Nanobody design against an Asp23/Gls24 family protein

The target was the Asp23/Gls24 family envelope stress response protein from Boudabousia liubingyangii: MAARAMNNTVRAATAEAFEVPTAAVSVSMQQDEAPLHVRVTTALPDKALASGTDLVTVLTTKRAALQPRLTHLLGAEVGTLDLTVASIYHPHEKEVTPTQRNRVE

The starting nanobody, numbered sequentially along its chain, was: EVKLVESGGGLVQPGGSLRLSCAASGSIFSFFQMGWYRQTPGKQRDLVADIFLGGNIRYGDSVKGRFTISRDNTKNTVYLQMNSLKPEDTAVYYCYGVTQQAERYWGQGTQVTVSS

Predicted starting complex, target first:
């Protein structure tokens, strides 16, 4: 699998697992041969901040599910999956004031 | 080695104010989440307040309107301004943080006592 295709596969699978746009995910990996060492940076959706949420448990669970899925999708063992959470994705902020500023009108 | 270091606890009269600080030492990185829990003897730790990278904030019901959390991301430091203190606020206050890599850290705790 070509390096660009591998990166796109990891980005898409991560975005699906975290329920964020693919633009909120970046990927870095060494792709010479297995085991692969994959590093991802992702946003979390704002709903992950719900009252009573233990974010460490949520993040750990998602990483544990994602690593074997990537092994399957890439056709090569993923030896490490390093996860960094960089931001909160707020889909509703862009829709709070749909006509706040009408500069182009 | 990363450590959370609390300061600002102590004895204060009812109606008074205290400001707690908690700073990360040991290495340079950003916490995704920082905040405070408190505990009285015989009870579970209760959320006081936490703040996320990006500015989202949660407060416990009993402190909302009286306490204000803030953070300085450049120093990995979180602050808790506690106003209108009541005897019920007497507890050990624990700082906690969760790194961007989902690693959780607790401080050792600082005593806050609200008494005449």
């Amino acid at each position: 699998m070509a390096a660009r295709a591998m990166n796109n596969t990891v980005r898409a699978a991560t975005a699906e697992a975290f329920e964020v746009p693919t633009a909120a995910v970046s990927v870095s990996m060494q792709q010479d041969e297995a085991p692969l060492h994959v590093r991802v940076t992702t946003a979390l959706p704002d709903k992950a901040l719900a009252s009573g949420t233990d974010l460490v448990t949520v993040l750990t669970t998602k990483r544990a599910a994602l690593q074997p899925r990537l092994t399957h999708l890439l056709g090569a063992e993923v030896g490490t999956l390093d996860l960094t959470v960089a931001s909160i994705y707020h889909p509703h902020e862009k829709e709070v004031t749909p006509t706040q500023r009408n500069r182009v009108e | 080695e990363v450590k959370l270091v609390e300061s600002g606890g102590g004895l204060v009269q009812p109606g008074g104010s205290l400001r707690l600080s908690c700073a990360a030492s040991g290495s340079i990185f950003s916490f995704f989440q920082m905040g405070w829990y408190r505990q009285t003897p015989g009870k579970q730790r209760d959320l006081v307040a936490d703040i996320f990278l990006g500015g989202n904030i949660r407060y416990g019901d009993s402190v909302k309107g009286r306490f204000t959390i803030s953070r300085d991301n450049t120093k990995n430091t979180v602050y808790l301004q506690m106003n209108s203190l009541k005897p019920e606020d007497t507890a050990v206050y624990y700082c906690y943080g969760v790194t961007q890599q989902a690693e959780r850290y607790w401080g050792q705790g600082t005593q806050v006592t609200v008494s005449s």

All structures and outcomes were computed rather than measured, so every verdict on binding is a prediction.

Round 1 put phenylalanine in place of Arg104, a residue in the binder's CDR3 loop that formed a salt bridge with target Asp54 and lay against Val56. The edit was predicted to be very harmful and was dropped. The ring still met target Val56, but the salt bridge was gone and the binder shifted, drawing its Val98 away from that valine. The charge pairing probably helped hold the binder in position.

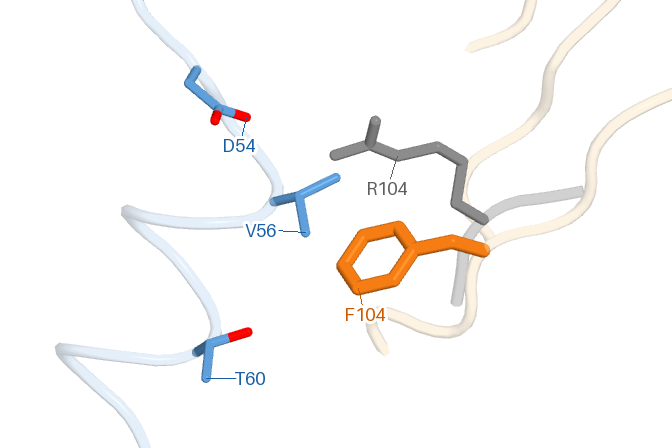
Phenylalanine (new, orange) in place of binder Arg104 (old, gray), with target Asp54, Val56 and Thr60 in blue. Each close-up shows one of several predicted models, with close polar atoms joined by dashes; the discussion ignores those that don't recur across predictions.

Round 2 tried alanine in place of Leu53 in CDR2, which only grazed target Ala86 and Ile88. This was predicted to be harmless but no gain, so leucine stayed. Alanine made no lasting contact with the target, and the leucine had apparently contributed little in this design.

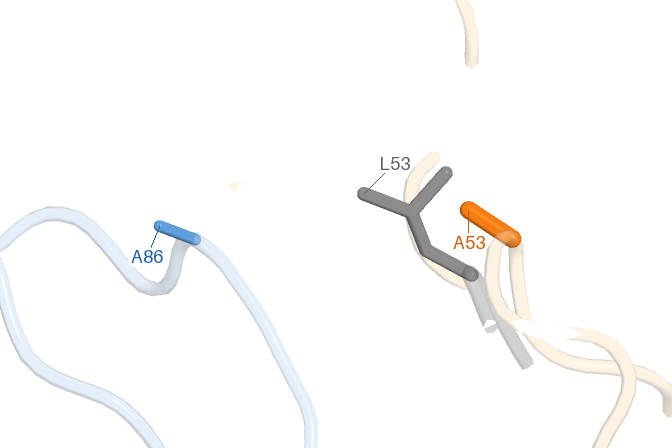
Alanine in place of binder Leu53, with target Ala86.

Round 3 put tryptophan in place of Phe52, a CDR2 residue resting on target Leu49, Leu55 and Ile88. The prediction was neutral, and the edit was not kept. Tryptophan held those contacts and reached target Ala48, while binder Asn56 lost touch with target Ile88. There seemed to be room for a larger ring, but no net reward.

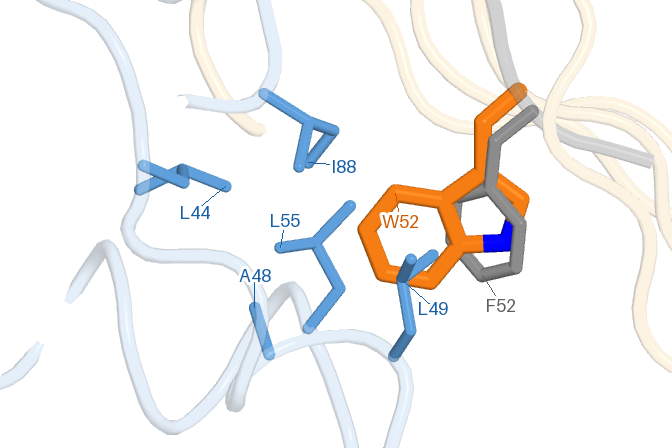
Tryptophan in place of binder Phe52, with target Ala48, Leu49, Leu55 and Ile88.

Round 4 combined isoleucine in place of Arg58 in CDR2 with tyrosine in place of Gln100 in CDR3. The arginine had hydrogen-bonded to the backbone of target Ala50, and the glutamine had lain against target Val85 and bonded to its backbone. Together the edits were predicted to be very harmful, and both were discarded. No reliable arrangement of the complex emerged. Both backbone attachments may have been disturbed, though neither edit could be blamed alone.

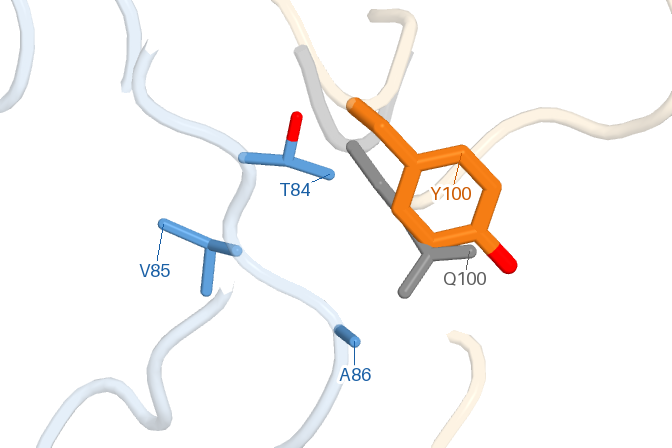
Tyrosine in place of binder Gln100, with target Thr84, Val85 and Ala86.

Round 5 put glycine in place of Asn56, which touched target Leu49 and Ile88, and valine in place of Arg58, the partner of target Ala50's backbone. This CDR2 pair was predicted to be harmful and was set aside. Glycine made no stable contact, and valine only brushed target Leu49. The shorter side chains probably gave up packing and a hydrogen bond without replacing either.

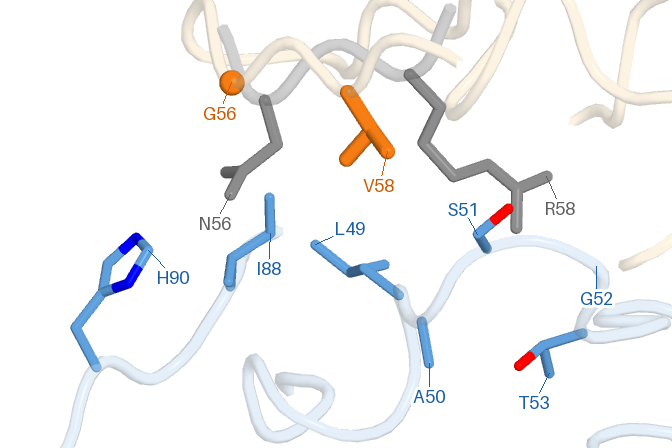
Glycine in place of binder Asn56 and valine in place of Arg58, with target Leu49, Ala50 and Ile88.

Round 6 tried proline in place of Ala102, a CDR3 residue sitting against target Leu59. Predicted to be harmful, it was not adopted. Proline kept that contact, so packing did not explain the loss. Its rigid ring and missing backbone amide hydrogen may have suited the loop poorly.

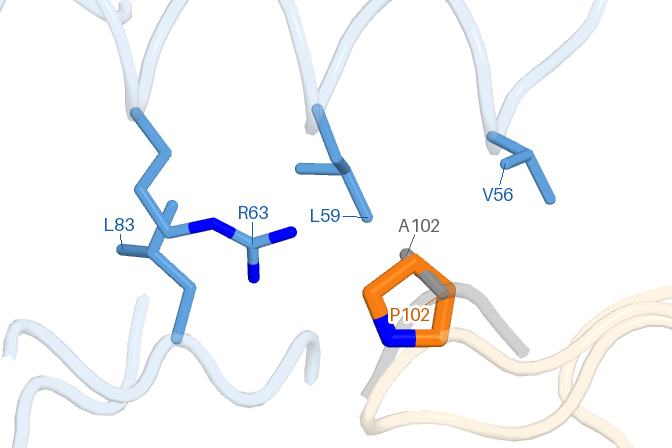
Proline in place of binder Ala102, with target Val56, Leu59, Arg63 and Leu83.

Round 7 put tryptophan in place of Phe32 in CDR1, whose ring nestled among target Leu44, Leu55, Val85, Ser87 and Ile88. The edit was predicted to be severely harmful, and phenylalanine remained. The variant could not be placed on the target with confidence. This largely hydrophobic pocket was probably too tight for the bigger indole ring.

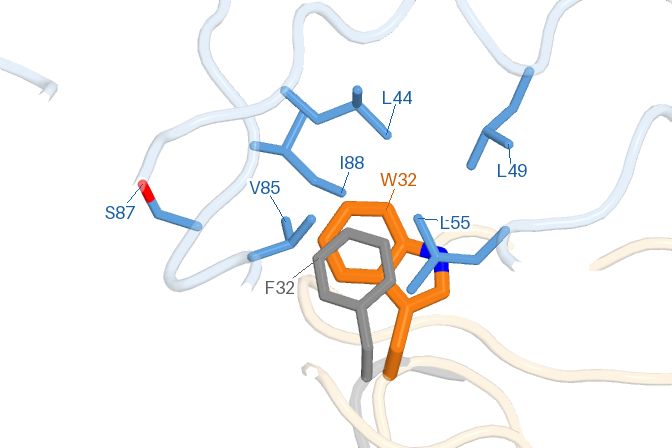
Tryptophan in place of binder Phe32, with target Leu44, Leu55, Val85, Ser87 and Ile88.

Round 8 paired asparagine in place of Phe52, which covered target Leu49, Leu55 and Ile88, with valine in place of Gln100, the backbone partner of target Val85. The combination was predicted to be very harmful and was dropped. It yielded no dependable model of the contacts. A small polar residue on a hydrophobic patch was a plausible cause, as was a branched side chain at the backbone pairing, but their effects were not separated.

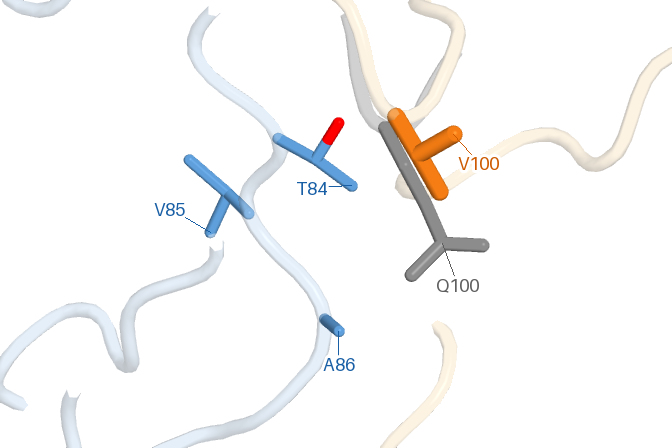
Valine in place of binder Gln100, with target Thr84, Val85 and Ala86.

Round 9 put leucine in place of Phe52, lysine in place of Arg58 and serine in place of Arg104. On the target, the old residues had engaged the Leu49 patch, the Ala50 backbone, and Asp54 with Val56, respectively. The set was predicted to be strongly harmful and was discarded. The binder's position became uncertain. Serine could not supply the salt bridge, which made it a suspect in light of round 1, although the other edits may have contributed.

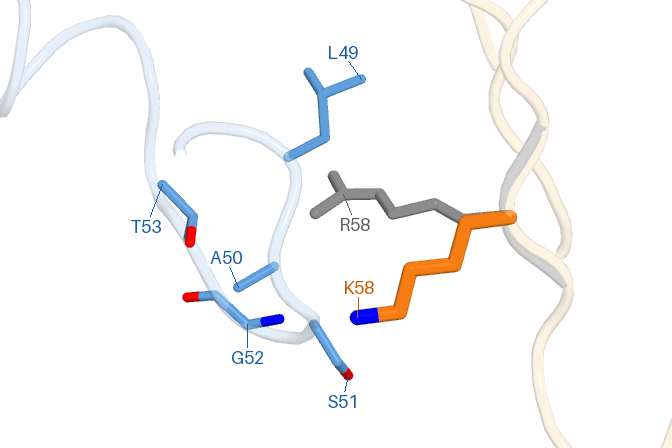
Lysine in place of binder Arg58, overlaid on the earlier design's pose, with target Leu49 through Thr53.

Round 10 tried phenylalanine in place of Val98, a CDR3 residue in contact with target Val56. It was predicted to be very harmful, leaving the starting sequence as the best design so far. No trustworthy placement was found for the variant. The ring probably crowded a space that had fitted valine.

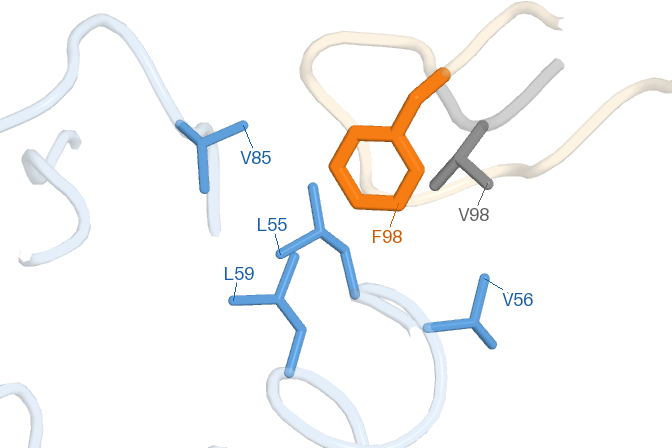
Phenylalanine in place of binder Val98, with target Leu55, Val56, Leu59 and Val85.

Round 11 combined leucine in place of Asn56, which touched target Leu49 and Ile88, with arginine in place of Gln100, which paired with target Val85. The two were predicted to be helpful, and this became the best design so far. Leucine met the same residues as asparagine had. Arginine kept the backbone pairing, added packing against target Thr84 and Ala86, and hydrogen-bonded to the Ala86 backbone. A better hydrophobic match in CDR2 or a longer grip on the target's strand could each have accounted for the gain.

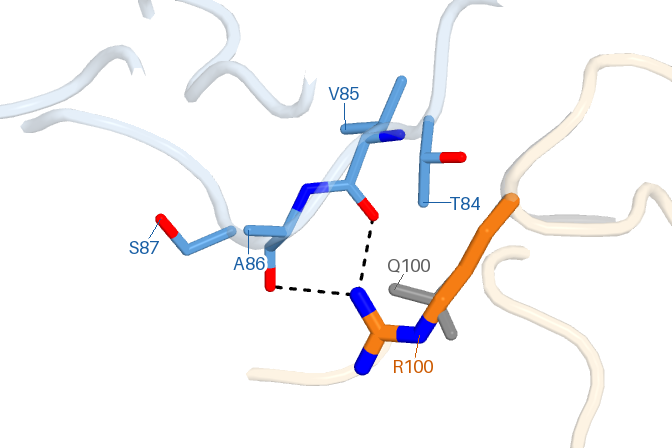
Arginine in place of binder Gln100, with target Thr84, Val85, Ala86 and Ser87.

Round 12 put histidine in place of Arg58, which by then bonded to the backbone of target Leu49 and Thr53 and lay against Gly52. This single edit was predicted to be helpful and was carried forward. Histidine kept the bond to target Leu49 and settled against Ala50 and Ser51, while binder Phe32 gained contact with target Leu44 and Leu49. A compact ring able to both pack and hydrogen-bond seemed to fit this target loop better than a long, flexible chain.

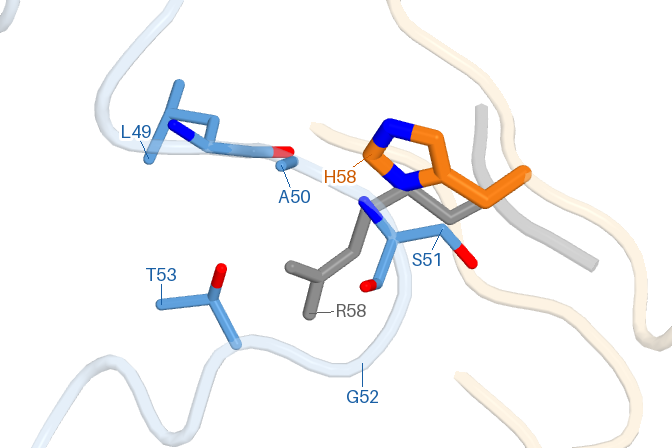
Histidine in place of binder Arg58, with target Leu49 through Thr53.

Round 13 tried arginine in place of His58, which held target Leu49 through Ser51, and lysine in place of Arg100, which ran along target Thr84 through Ala86. The pair was predicted to be harmful, and neither edit was kept. Arginine bonded to the target backbone at Leu49, Ala50 and Thr53 but lacked histidine's packing. Lysine preserved the pairing with target Val85 but lost Ala86. Undoing round 12 could have been enough to explain the decline, so lysine's own cost remained unclear.

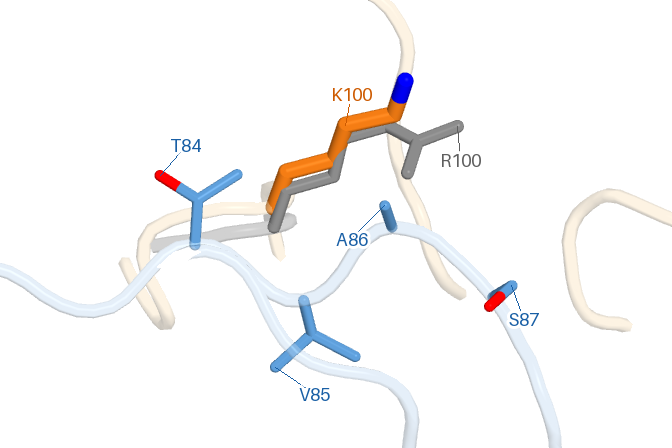
Lysine in place of binder Arg100, with target Thr84, Val85, Ala86 and Ser87.

Round 14 put arginine in place of Ser30 in CDR1, with tyrosine in place of Phe52 and glutamine in place of Gly55 in CDR2. Of the old residues, only the phenylalanine had steadily touched the target, at Leu49 and Ile88. Predicted to be helpful as a group, all three entered the best design so far. Glutamine reached target Ile88, and binder Leu53 now rested on target Ser87 and Ile88. Tyrosine and binder Leu56 each kept only target Leu49, and the new arginine found no stable partner. Rearranged packing around target Ile88 was a plausible source of the gain, though no edit was isolated here.

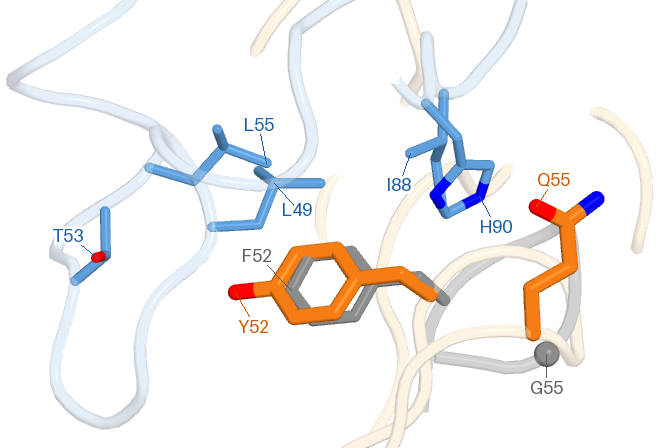
Tyrosine in place of binder Phe52 and glutamine in place of Gly55, with target Leu49, Leu55, Ile88 and His90.

Round 15 tried serine in place of Gln33, a CDR1 residue only lightly touching target Leu55. The edit was predicted to be harmful, so glutamine stayed. Serine made the same faint contact, leaving the result unexplained by the interface. Glutamine may have supported neighboring binder residues.

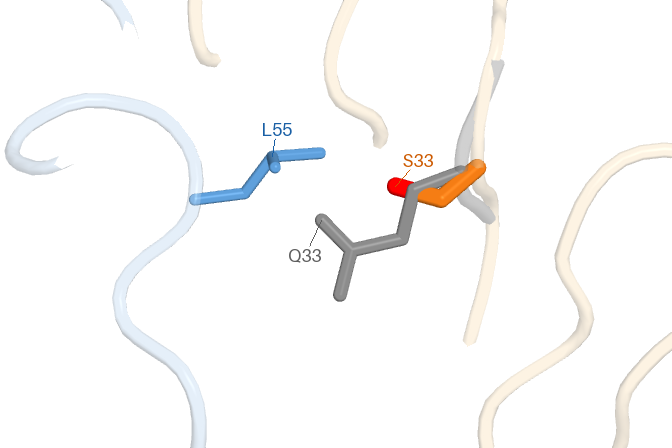
Serine in place of binder Gln33, with target Leu55.

Round 16 put valine in place of Gln55, phenylalanine in place of His58 and tryptophan in place of Ala102. On the target, the old residues had met Ile88, the loop from Leu49 to Ser51, and Leu59, respectively. The trio was predicted to be very harmful and was dropped. Valine scarcely reached target Ile88, and phenylalanine covered the loop without histidine's backbone hydrogen bonds. Tryptophan spread across target Val56, Leu59, Thr60, Arg63 and Leu83 and bonded to the Leu83 backbone. The lost CDR2 interactions, or strain from the added bulk, may have outweighed this wider contact.

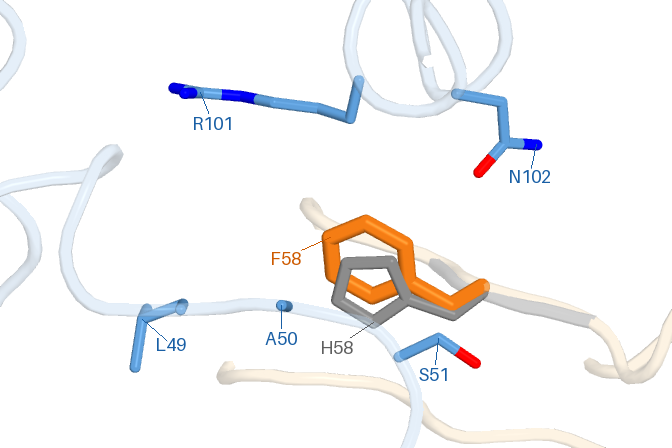
Phenylalanine in place of binder His58, with the old binder overlaid on the new pose and the target's Leu49, Ala50, Ser51, Arg101 and Asn102.

Round 17 tried phenylalanine in place of Tyr52, which lay against target Leu49. The reversal was predicted to be harmless, with no real change, and tyrosine was retained. Phenylalanine made the same contact. The hydroxyl therefore seemed dispensable, suggesting that round 14 owed its gain to binder Gln55, Arg30 or both.

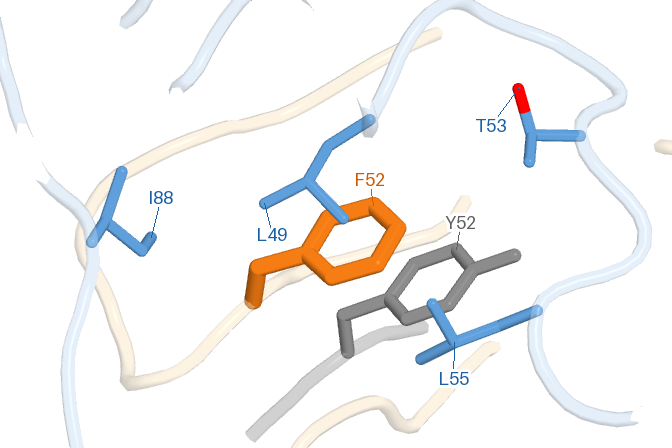
Phenylalanine in place of binder Tyr52, with target Leu49, Thr53, Leu55 and Ile88.

The best design overall came from round 14 and differed from the start at Arg30, Tyr52, Gln55, Leu56, His58 and Arg100. It had a confidently modeled interface and was predicted to bind far better than the starting nanobody.

Its sequence was: EVKLVESGGGLVQPGGSLRLSCAASGSIFRFFQMGWYRQTPGKQRDLVADIYLGQLIHYGDSVKGRFTISRDNTKNTVYLQMNSLKPEDTAVYYCYGVTRQAERYWGQGTQVTVSS

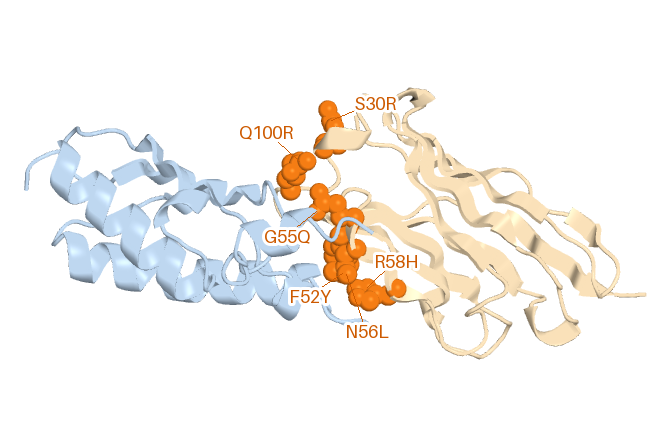
The whole final complex, with the target in pale blue, the binder in pale orange and side chains that differ from the start as orange spheres.

The predictions favored a binder that filled the target's hydrophobic surface closely and secured it with polar contacts around the edge. At the center, binder Phe32 sat among target Leu44, Leu49, Leu55, Val85, Ser87 and Ile88. In CDR2, position 52 accepted each aromatic ring tried, Leu56 covered target Leu49, and Leu53 and Gln55 covered target Ile88. Histidine at binder position 58, packing against the Leu49 to Ser51 loop of the target while bonding to its backbone, was the only edit predicted to help on its own. In CDR3, the favored design used Arg100 along the backbone of target Val85 and Ala86, Gln101 to hydrogen-bond with target Thr84, and Arg104 to pair with target Asp54, while the small Val98 and Ala102 fitted against the target helix bearing Val56 and Leu59.

Single edits to the binder argued against larger side chains at positions 32 and 98, proline at 102, serine at 33 and trading the charge at 104 for a ring. Combined edits argued less directly against nonaromatic residues at 52, nonpolar ones at 58, and tyrosine or valine at 100. Extra contact area alone did not improve predicted binding, and the favored designs gained their packing while keeping the salt bridge and their hydrogen bonds to the target's backbone.